# Antibody Fv variants against a CPXCG motif-containing cysteine-rich protein

The target was a CPXCG motif-containing cysteine-rich protein from Campylobacterales.

Target sequence: MKEIYIQCPYCLQAISIFLEYKNFGFQTKIDNCKFCKKPIEVSYIVENNEIKTYSYNSIEENVKSI

Starting Fv, with heavy chain (HC) and light chain (LC) each numbered sequentially: VH: QVQLVQSGAEVKKPGASVKVSCKAFGYTLANDVPHWVRQAPGQGLEWVGWINFYFDFTNYAQKFQGRVTMTRDTSISTAYMELSRLRSDDTAVYYCARQIIGLVRLEIWGQGTMVTVSS VL: DIQMTQSPSSVSASVGDRVTIACRASESIVDFLNWYQQRPGKAPQLLIYAGDNLESGVPSRFSGSGSGTDFTLTINSLQPEDFATYYCQQSWTFSYTFGGGTKLEIK

Computed backbone of the complex, before any changes:
């Protein structure tokens, strides 16, 4: 597994996320922030046993529309 | 063109409160985290705190806990910082700065608001 | 809180010089470090984010390096507009902290 660091979109604390990279292609997982406990969806692409790119988003819907 | 425009200079006596505003122009606030940073005359930058636009989260530097309140009014695209029980060592320029969620940096800064605390 | 220590506190240099400014974190911040420039009487402006990424519109004579605890800002071939104060800032914790600043003065 590979460790990456992201900033939690809710509480802004830096957190580590562990990604599996044995399977080729697009992958997703849901991790909870260990500080604020809210769920984060991480999306990433594996190519040649390497994580090529990743992104992450909050899952909880914004109570207030823009 | 994205801009942050802050309220004008304030002169206050010790023990009073001050509320500084920061209005955003040319910018949608949905994914925004306003930060407040102050700078005493001749000194460096000091982080005061942030308020998350989406979620009911705030975070203040320890030295300001119990004296600072950060709020916003989304209908007018404005963030506020209120500092109470003012002391002479609160004399500083107060900046607002905006962080977009997911971009770990302060990209856009207001012009600063001078707050002077004197008897 | 994570303490950020900048050195030197001031430096005197000439147009065309190369200047290096150091920033040290009290614990590892990985690459969660930003650099800001502040010209006299002005608000700070972002130069570099995540240790070594140049903000849009910043001249290529600015560069950042480092990770973990030790970071460096380098300015190659100083220009008159580069005489300012420079701040590092960590974003590893939710309580951001700034370095004490480095004032770059004309010799």
């Amino acid at each position: 597994m590979k460790e990456i660091y992201i900033q939690c979109p809710y509480c802004l604390q830096a957190i580590s996320i562990f990604l599996e990279y044995k399977n080729f292609g697009f992958q997703t997982k849901i991790d909870n922030c260990k500080f604020c406990k809210k769920p984060i969806e991480v999306s990433y692409i594996v190519e040649n046993n390497e994580i090529k790119t990743y992104s992450y988003n909050s899952i909880e819907e914004n109570v207030k529309s823009i | 063109q994205v801009q942050l425009v802050q309220s004008g200079a304030e002169v206050k006596k010790p023990g009073a409160s001050v509320k500084v505003s920061c209005k955003a122009f040319g910018y949608t606030l949905a994914n925004d985290v306003p930060h407040w940073v102050r700078q005493a005359p001749g000194q460096g930058l000091e982080w005061v705190g942030w308020i998350n636009f989406y979620f009911d989260f705030t975070n203040y530097a320890q030295k300001f806990q119990g004296r600072v309140t950060m709020t916003r009014d989304t209908s007018i695209s404005t963030a506020y910082m209120e500092l109470s029980r003012l002391r002479s060592d609160d004399t500083a320029v107060y900046y607002c700065a905006r962080q977009i969620i997911g971009l770990v940096r302060l990209e856009i800064w207001g012009q600063g608001t001078m707050v002077t605390v004197s008897s | 809180d994570i303490q950020m220590t900048q050195s030197p506190s001031s430096v005197s240099a000439s147009v065309g010089d190369r200047v290096t400014i150091a920033c040290r974190a009290s614990e590892s911040i990985v690459d969660f470090l930003n650099w800001y420039q502040q010209r006299p009487g002005k608000a700070p402006q972002l130069l570099i984010y995540a240790g070594d990424n140049l903000e849009s519109g910043v001249p290529s004579r600015f560069s950042g390096s480092g990770s973990g605890t030790d970071f460096t800002l380098t300015i190659n071939s100083l220009q008159p507009e580069d005489f300012a104060t420079y701040y590092c800032q960590q974003s590893w914790t939710f309580s951001y902290t700034f370095g004490g600043g480095t004032k770059l003065e004309i010799k």

All structures and binding outcomes here were computed predictions, and none was measured in an experiment.

## CDR-H2 and the light-chain aromatics

The first variant carried HC F57L in CDR-H2, where phenylalanine had rested against target Y10, C11, C36 and K38. When this replacement was introduced, predicted binding tightened. Leucine kept only the Y10 contact, so added packing did not explain the gain; perhaps the ring had fitted awkwardly. This became the best design so far.

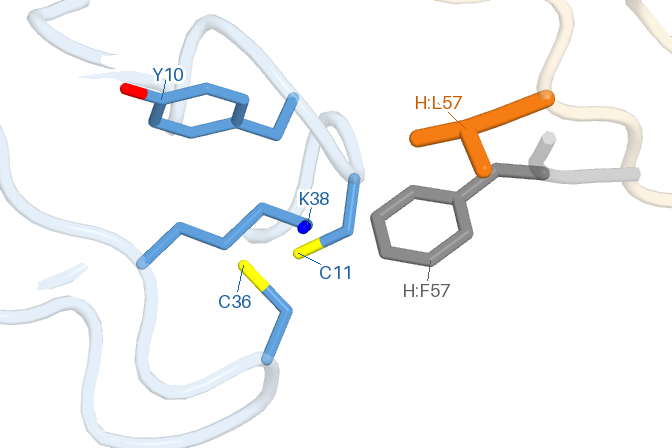
HC F57L beside target Y10, C11, C36 and K38, with the old side chain in gray, the new one in orange and target residues in blue. These views use one predicted model apiece and draw its polar contacts as dashes; the text goes by what most predictions agree on, which may be fewer bonds.

LC W92Y changed a CDR-L3 tryptophan that lay against target Y5 and A14 and made backbone hydrogen bonds to Q13 and A14. Once the binder acquired it, the modelled complex was far less stable. No reliable pose emerged, but the smaller ring may have covered Y5 and A14 too poorly to steady those bonds. LC W92 stayed.

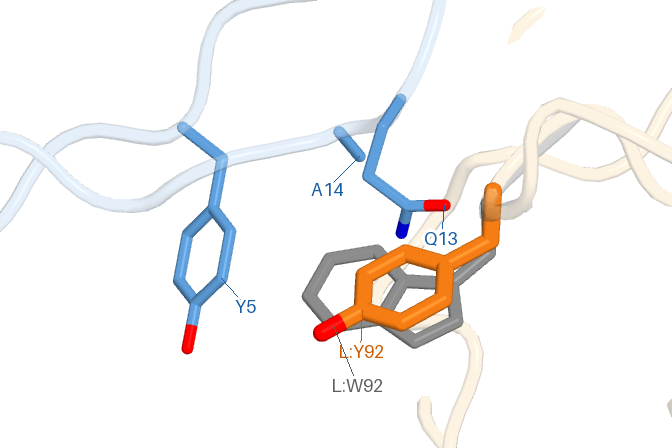
LC W92Y with target Y5, Q13 and A14.

HC Y54K replaced a CDR-H2 tyrosine that touched target N62 and formed a backbone hydrogen bond to it. With lysine, the predicted association seemed to improve. The new residue hydrogen-bonded to target S58 instead, suggesting that a long, flexible side chain could reach a better polar partner. HC K54 was carried forward with HC L57.

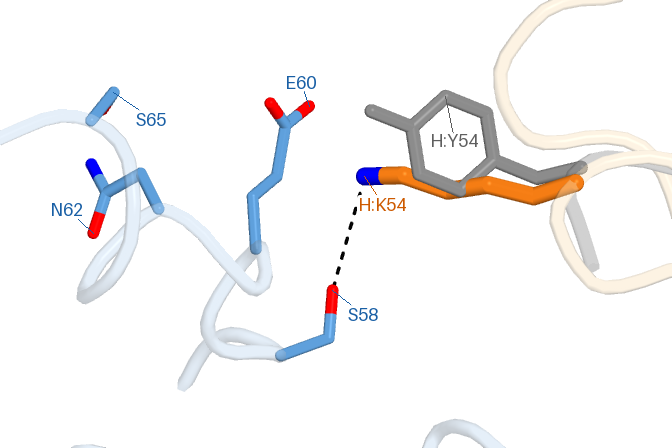
HC Y54K with target S58, E60, N62 and S65.

LC F32T put threonine in CDR-L1, where phenylalanine had covered target Y5 and A14. The prediction placed it far below the best design so far. The Fv could not be positioned with confidence. A short, polar side chain was probably a poor match for this largely nonpolar patch, and LC F32 was retained.

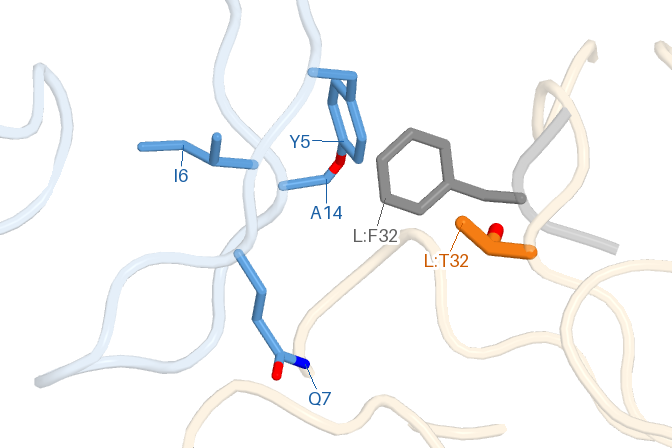
LC F32T with target Y5, I6, Q7 and A14.

## CDR-H2 along target P9 to L12

HC L57G removed the leucine side chain that leaned on target Y10. The model suggested that affinity remained about where it was. Glycine had no consistent contact, while a backbone hydrogen bond appeared between HC G102 and target Y56. The earlier gain at this position may therefore have owed more to losing phenylalanine than to adding leucine. HC L57 was kept.

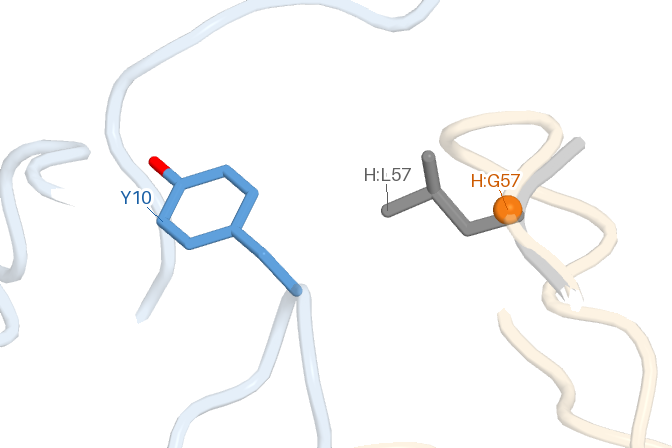
HC L57G with target Y10.

HC N52F replaced an asparagine that hydrogen-bonded to the backbone of target P9 and Y10. Introducing it gave far looser predicted binding, with no dependable bound structure. Phenylalanine cannot make those side-chain bonds, and its bulk probably crowded the target loop as well. The asparagine remained.

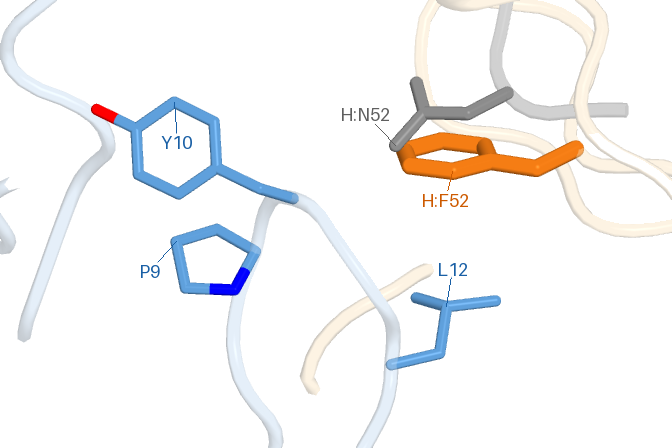
HC N52F with target P9, Y10 and L12.

HC W50M exchanged the tryptophan lying over target C11 and L12 for methionine. The resulting complex was predicted to be much less stable. Methionine touched only L12, and across the interface LC W92 lost its backbone hydrogen bonds to target Q13 and A14, as did LC F94 to Q13. A flexible side chain may have lacked the shape to hold the target in register with the light chain. The replacement was dropped.

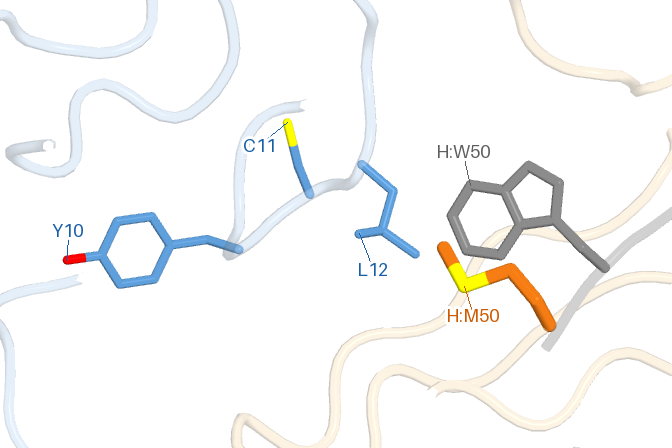
HC W50M with target Y10, C11 and L12.

## CDR-H3 and the light chain on the target strands

HC V104N altered a CDR-H3 valine that sat against target Q7. With asparagine there, the modelled association seemed to deteriorate sharply. The Q7 contact persisted and HC G102 gained a backbone hydrogen bond to target Y56, so the contacts did not account for the result. One possibility was the cost of burying an amide without a bonding partner. HC V104 stayed.

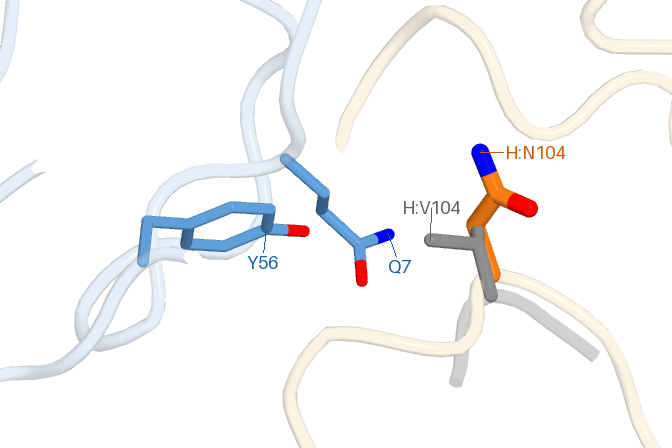
HC V104N with target Q7 and Y56.

LC F32I set a branched, hydrophobic side chain in place of the CDR-L1 ring on target Y5 and A14. The computed ranking put it far beneath the best design so far. There was no trustworthy pose to inspect, but hydrophobicity alone appeared insufficient here, and the flat face of the ring probably mattered. Isoleucine was not adopted.

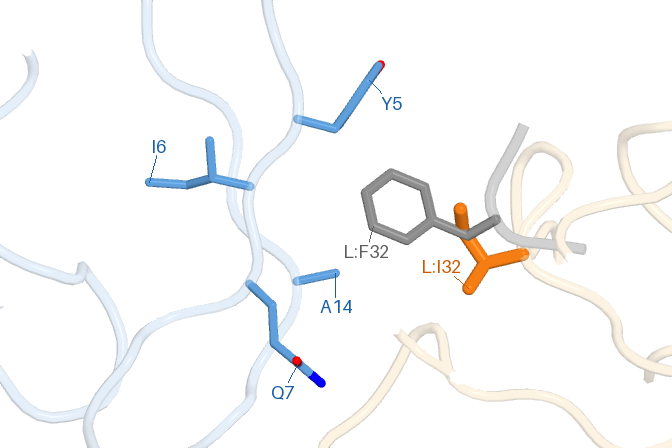
LC F32I with target Y5, I6, Q7 and A14.

LC F94A trimmed a CDR-L3 phenylalanine that contacted target L12 and Q13 and made a backbone hydrogen bond to Q13. The model indicated higher affinity than before. Alanine preserved the L12 contact and the hydrogen bond, giving up only the packing against Q13. Less bulk may have let the loop settle more comfortably along the target strand. LC A94 joined HC K54 and HC L57 in the best design so far.

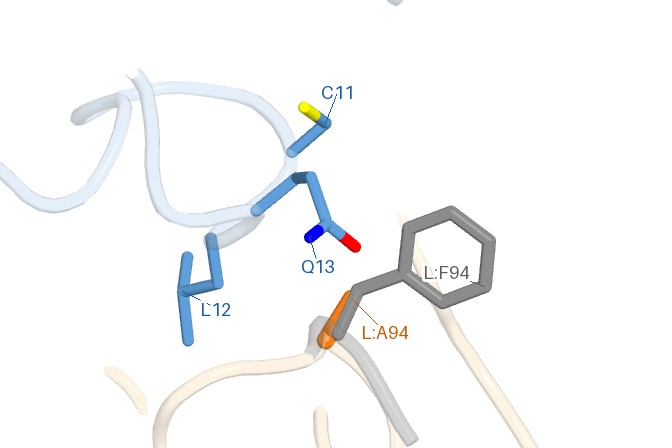
LC F94A with target C11, L12 and Q13.

## Both chains around target L12 and Q7

HC W50F placed phenylalanine where the CDR-H2 tryptophan met target C11 and L12. When it was introduced, predicted binding held roughly steady. Phenylalanine reached only L12, yet the light-chain hydrogen bonds survived. The C11 contact thus seemed dispensable, provided an aromatic ring supported L12. With no clear gain, HC W50 was kept.

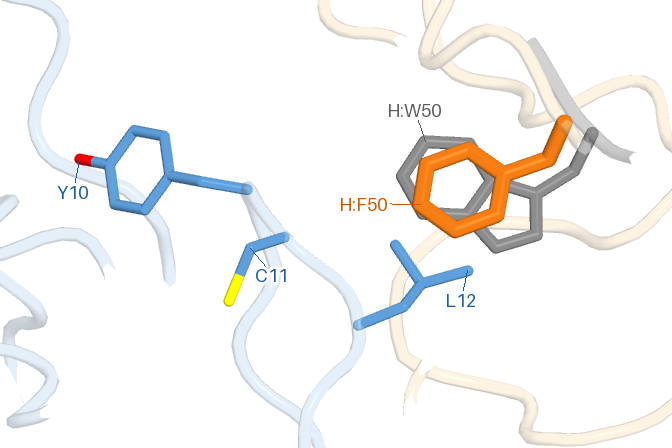
HC W50F with target Y10, C11 and L12.

HC W50V put valine in place of that same tryptophan over target C11 and L12. A binder carrying it was expected to form a far less stable complex. Valine still touched L12, but LC W92 lost its backbone hydrogen bond to target Q13. Since every residue tried here contacted L12, the broad, rigid surface shared by tryptophan and phenylalanine was the likely distinction. Tryptophan again stayed.

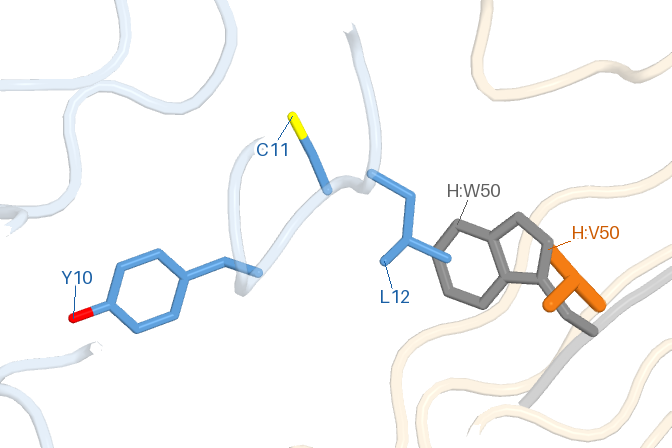
HC W50V with target Y10, C11 and L12.

HC Q99F replaced the CDR-H3 glutamine that hydrogen-bonded to target Q7. With this change, the predicted association appeared much weaker. Phenylalanine pressed against target Q7 and L12 but could not supply the bond. The added nonpolar contact probably failed to repay the cost of depriving the Q7 amide of a partner. HC Q99 was retained.

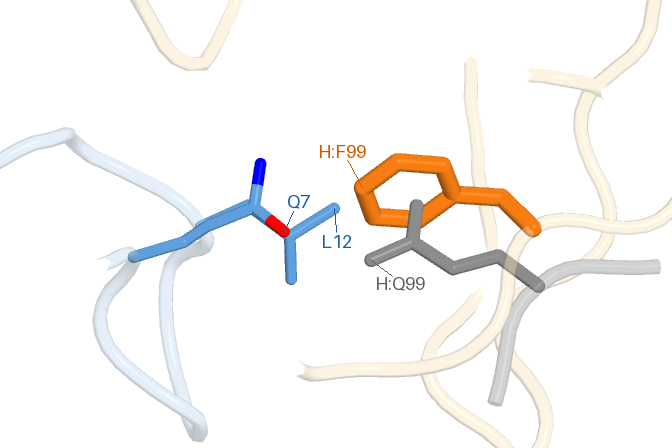
HC Q99F with target Q7 and L12.

LC F32V substituted valine for the CDR-L1 phenylalanine, which at this stage touched target Y5, I6 and A14. It ranked far below the best design so far in predicted binding. Valine made no lasting contact, and the backbone hydrogen bonds from LC W92 to target Q13 and A14 and from LC A94 to Q13 disappeared. This suggested that the ring also braced CDR-L3 against the target strand. The phenylalanine remained.

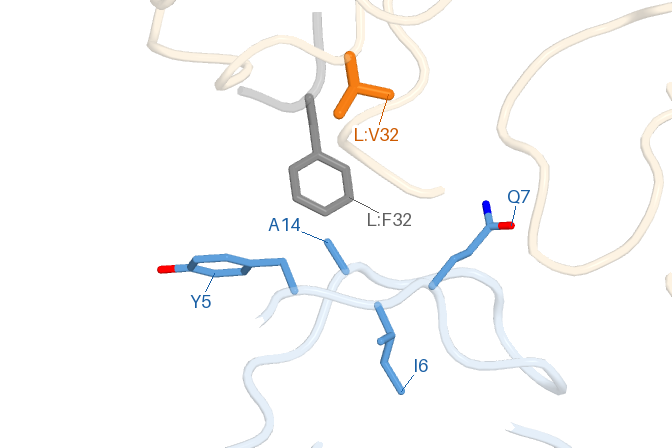
LC F32V with target Y5, I6, Q7 and A14.

LC S91Q lengthened a CDR-L3 serine that only grazed target Q7. According to the model, it left affinity lower than before. Glutamine engaged Q7 no more than serine had, while LC A94 lost its packing against target L12. The extra length may have nudged the loop aside without earning a new bond. LC S91 was kept.

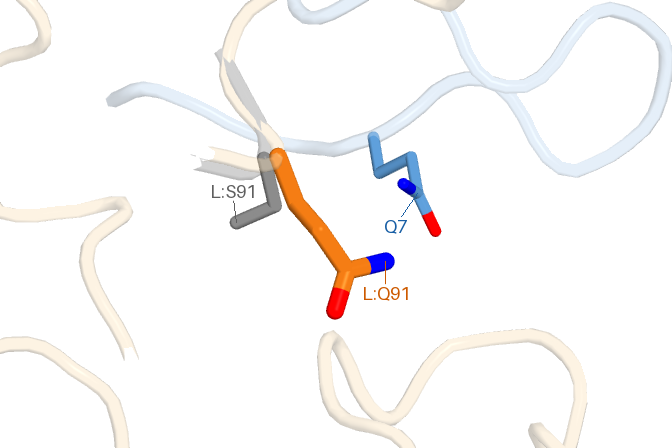
LC S91Q with target Q7.

## The whole interface

The best design overall combined HC Y54K, HC F57L and LC F94A. Its predicted binding was far better than that of the starting Fv, and its interface was modelled with moderate confidence.

Final sequence: VH: QVQLVQSGAEVKKPGASVKVSCKAFGYTLANDVPHWVRQAPGQGLEWVGWINFKFDLTNYAQKFQGRVTMTRDTSISTAYMELSRLRSDDTAVYYCARQIIGLVRLEIWGQGTMVTVSS VL: DIQMTQSPSSVSASVGDRVTIACRASESIVDFLNWYQQRPGKAPQLLIYAGDNLESGVPSRFSGSGSGTDFTLTINSLQPEDFATYYCQQSWTASYTFGGGTKLEIK

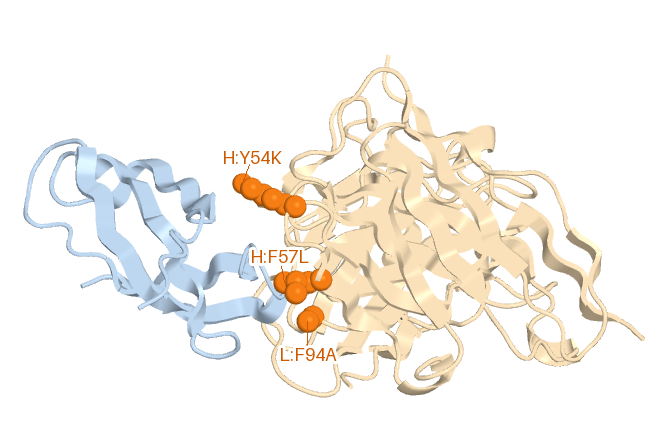
The final complex, with the target in pale blue, the binder in pale orange and the side chains of HC K54, HC L57 and LC A94 as orange spheres.

The predictions favored aromatic cover at two sites: LC F32 and LC W92 over target Y5 and A14, and tryptophan or phenylalanine at HC position 50 against target L12. They also favored well-placed polar partners, with HC N52 bonding to the backbone of target P9 and Y10, HC Q99 to target Q7, and the CDR-L3 backbone to target Q13 and A14. LC Y96 bonded to Q7 too, but was never varied.

Around that core, the preferred side chains were nonpolar valine at HC 104, lysine at HC 54, leucine or glycine at HC 57, and small residues at LC 91 and LC 94. The predictions argued against non-aromatic replacements at LC 32 or HC 50, tyrosine at LC 92, asparagine at HC 104, trading either the HC 52 or the HC 99 amide for a ring, and extra bulk at HC 57, LC 91 or LC 94.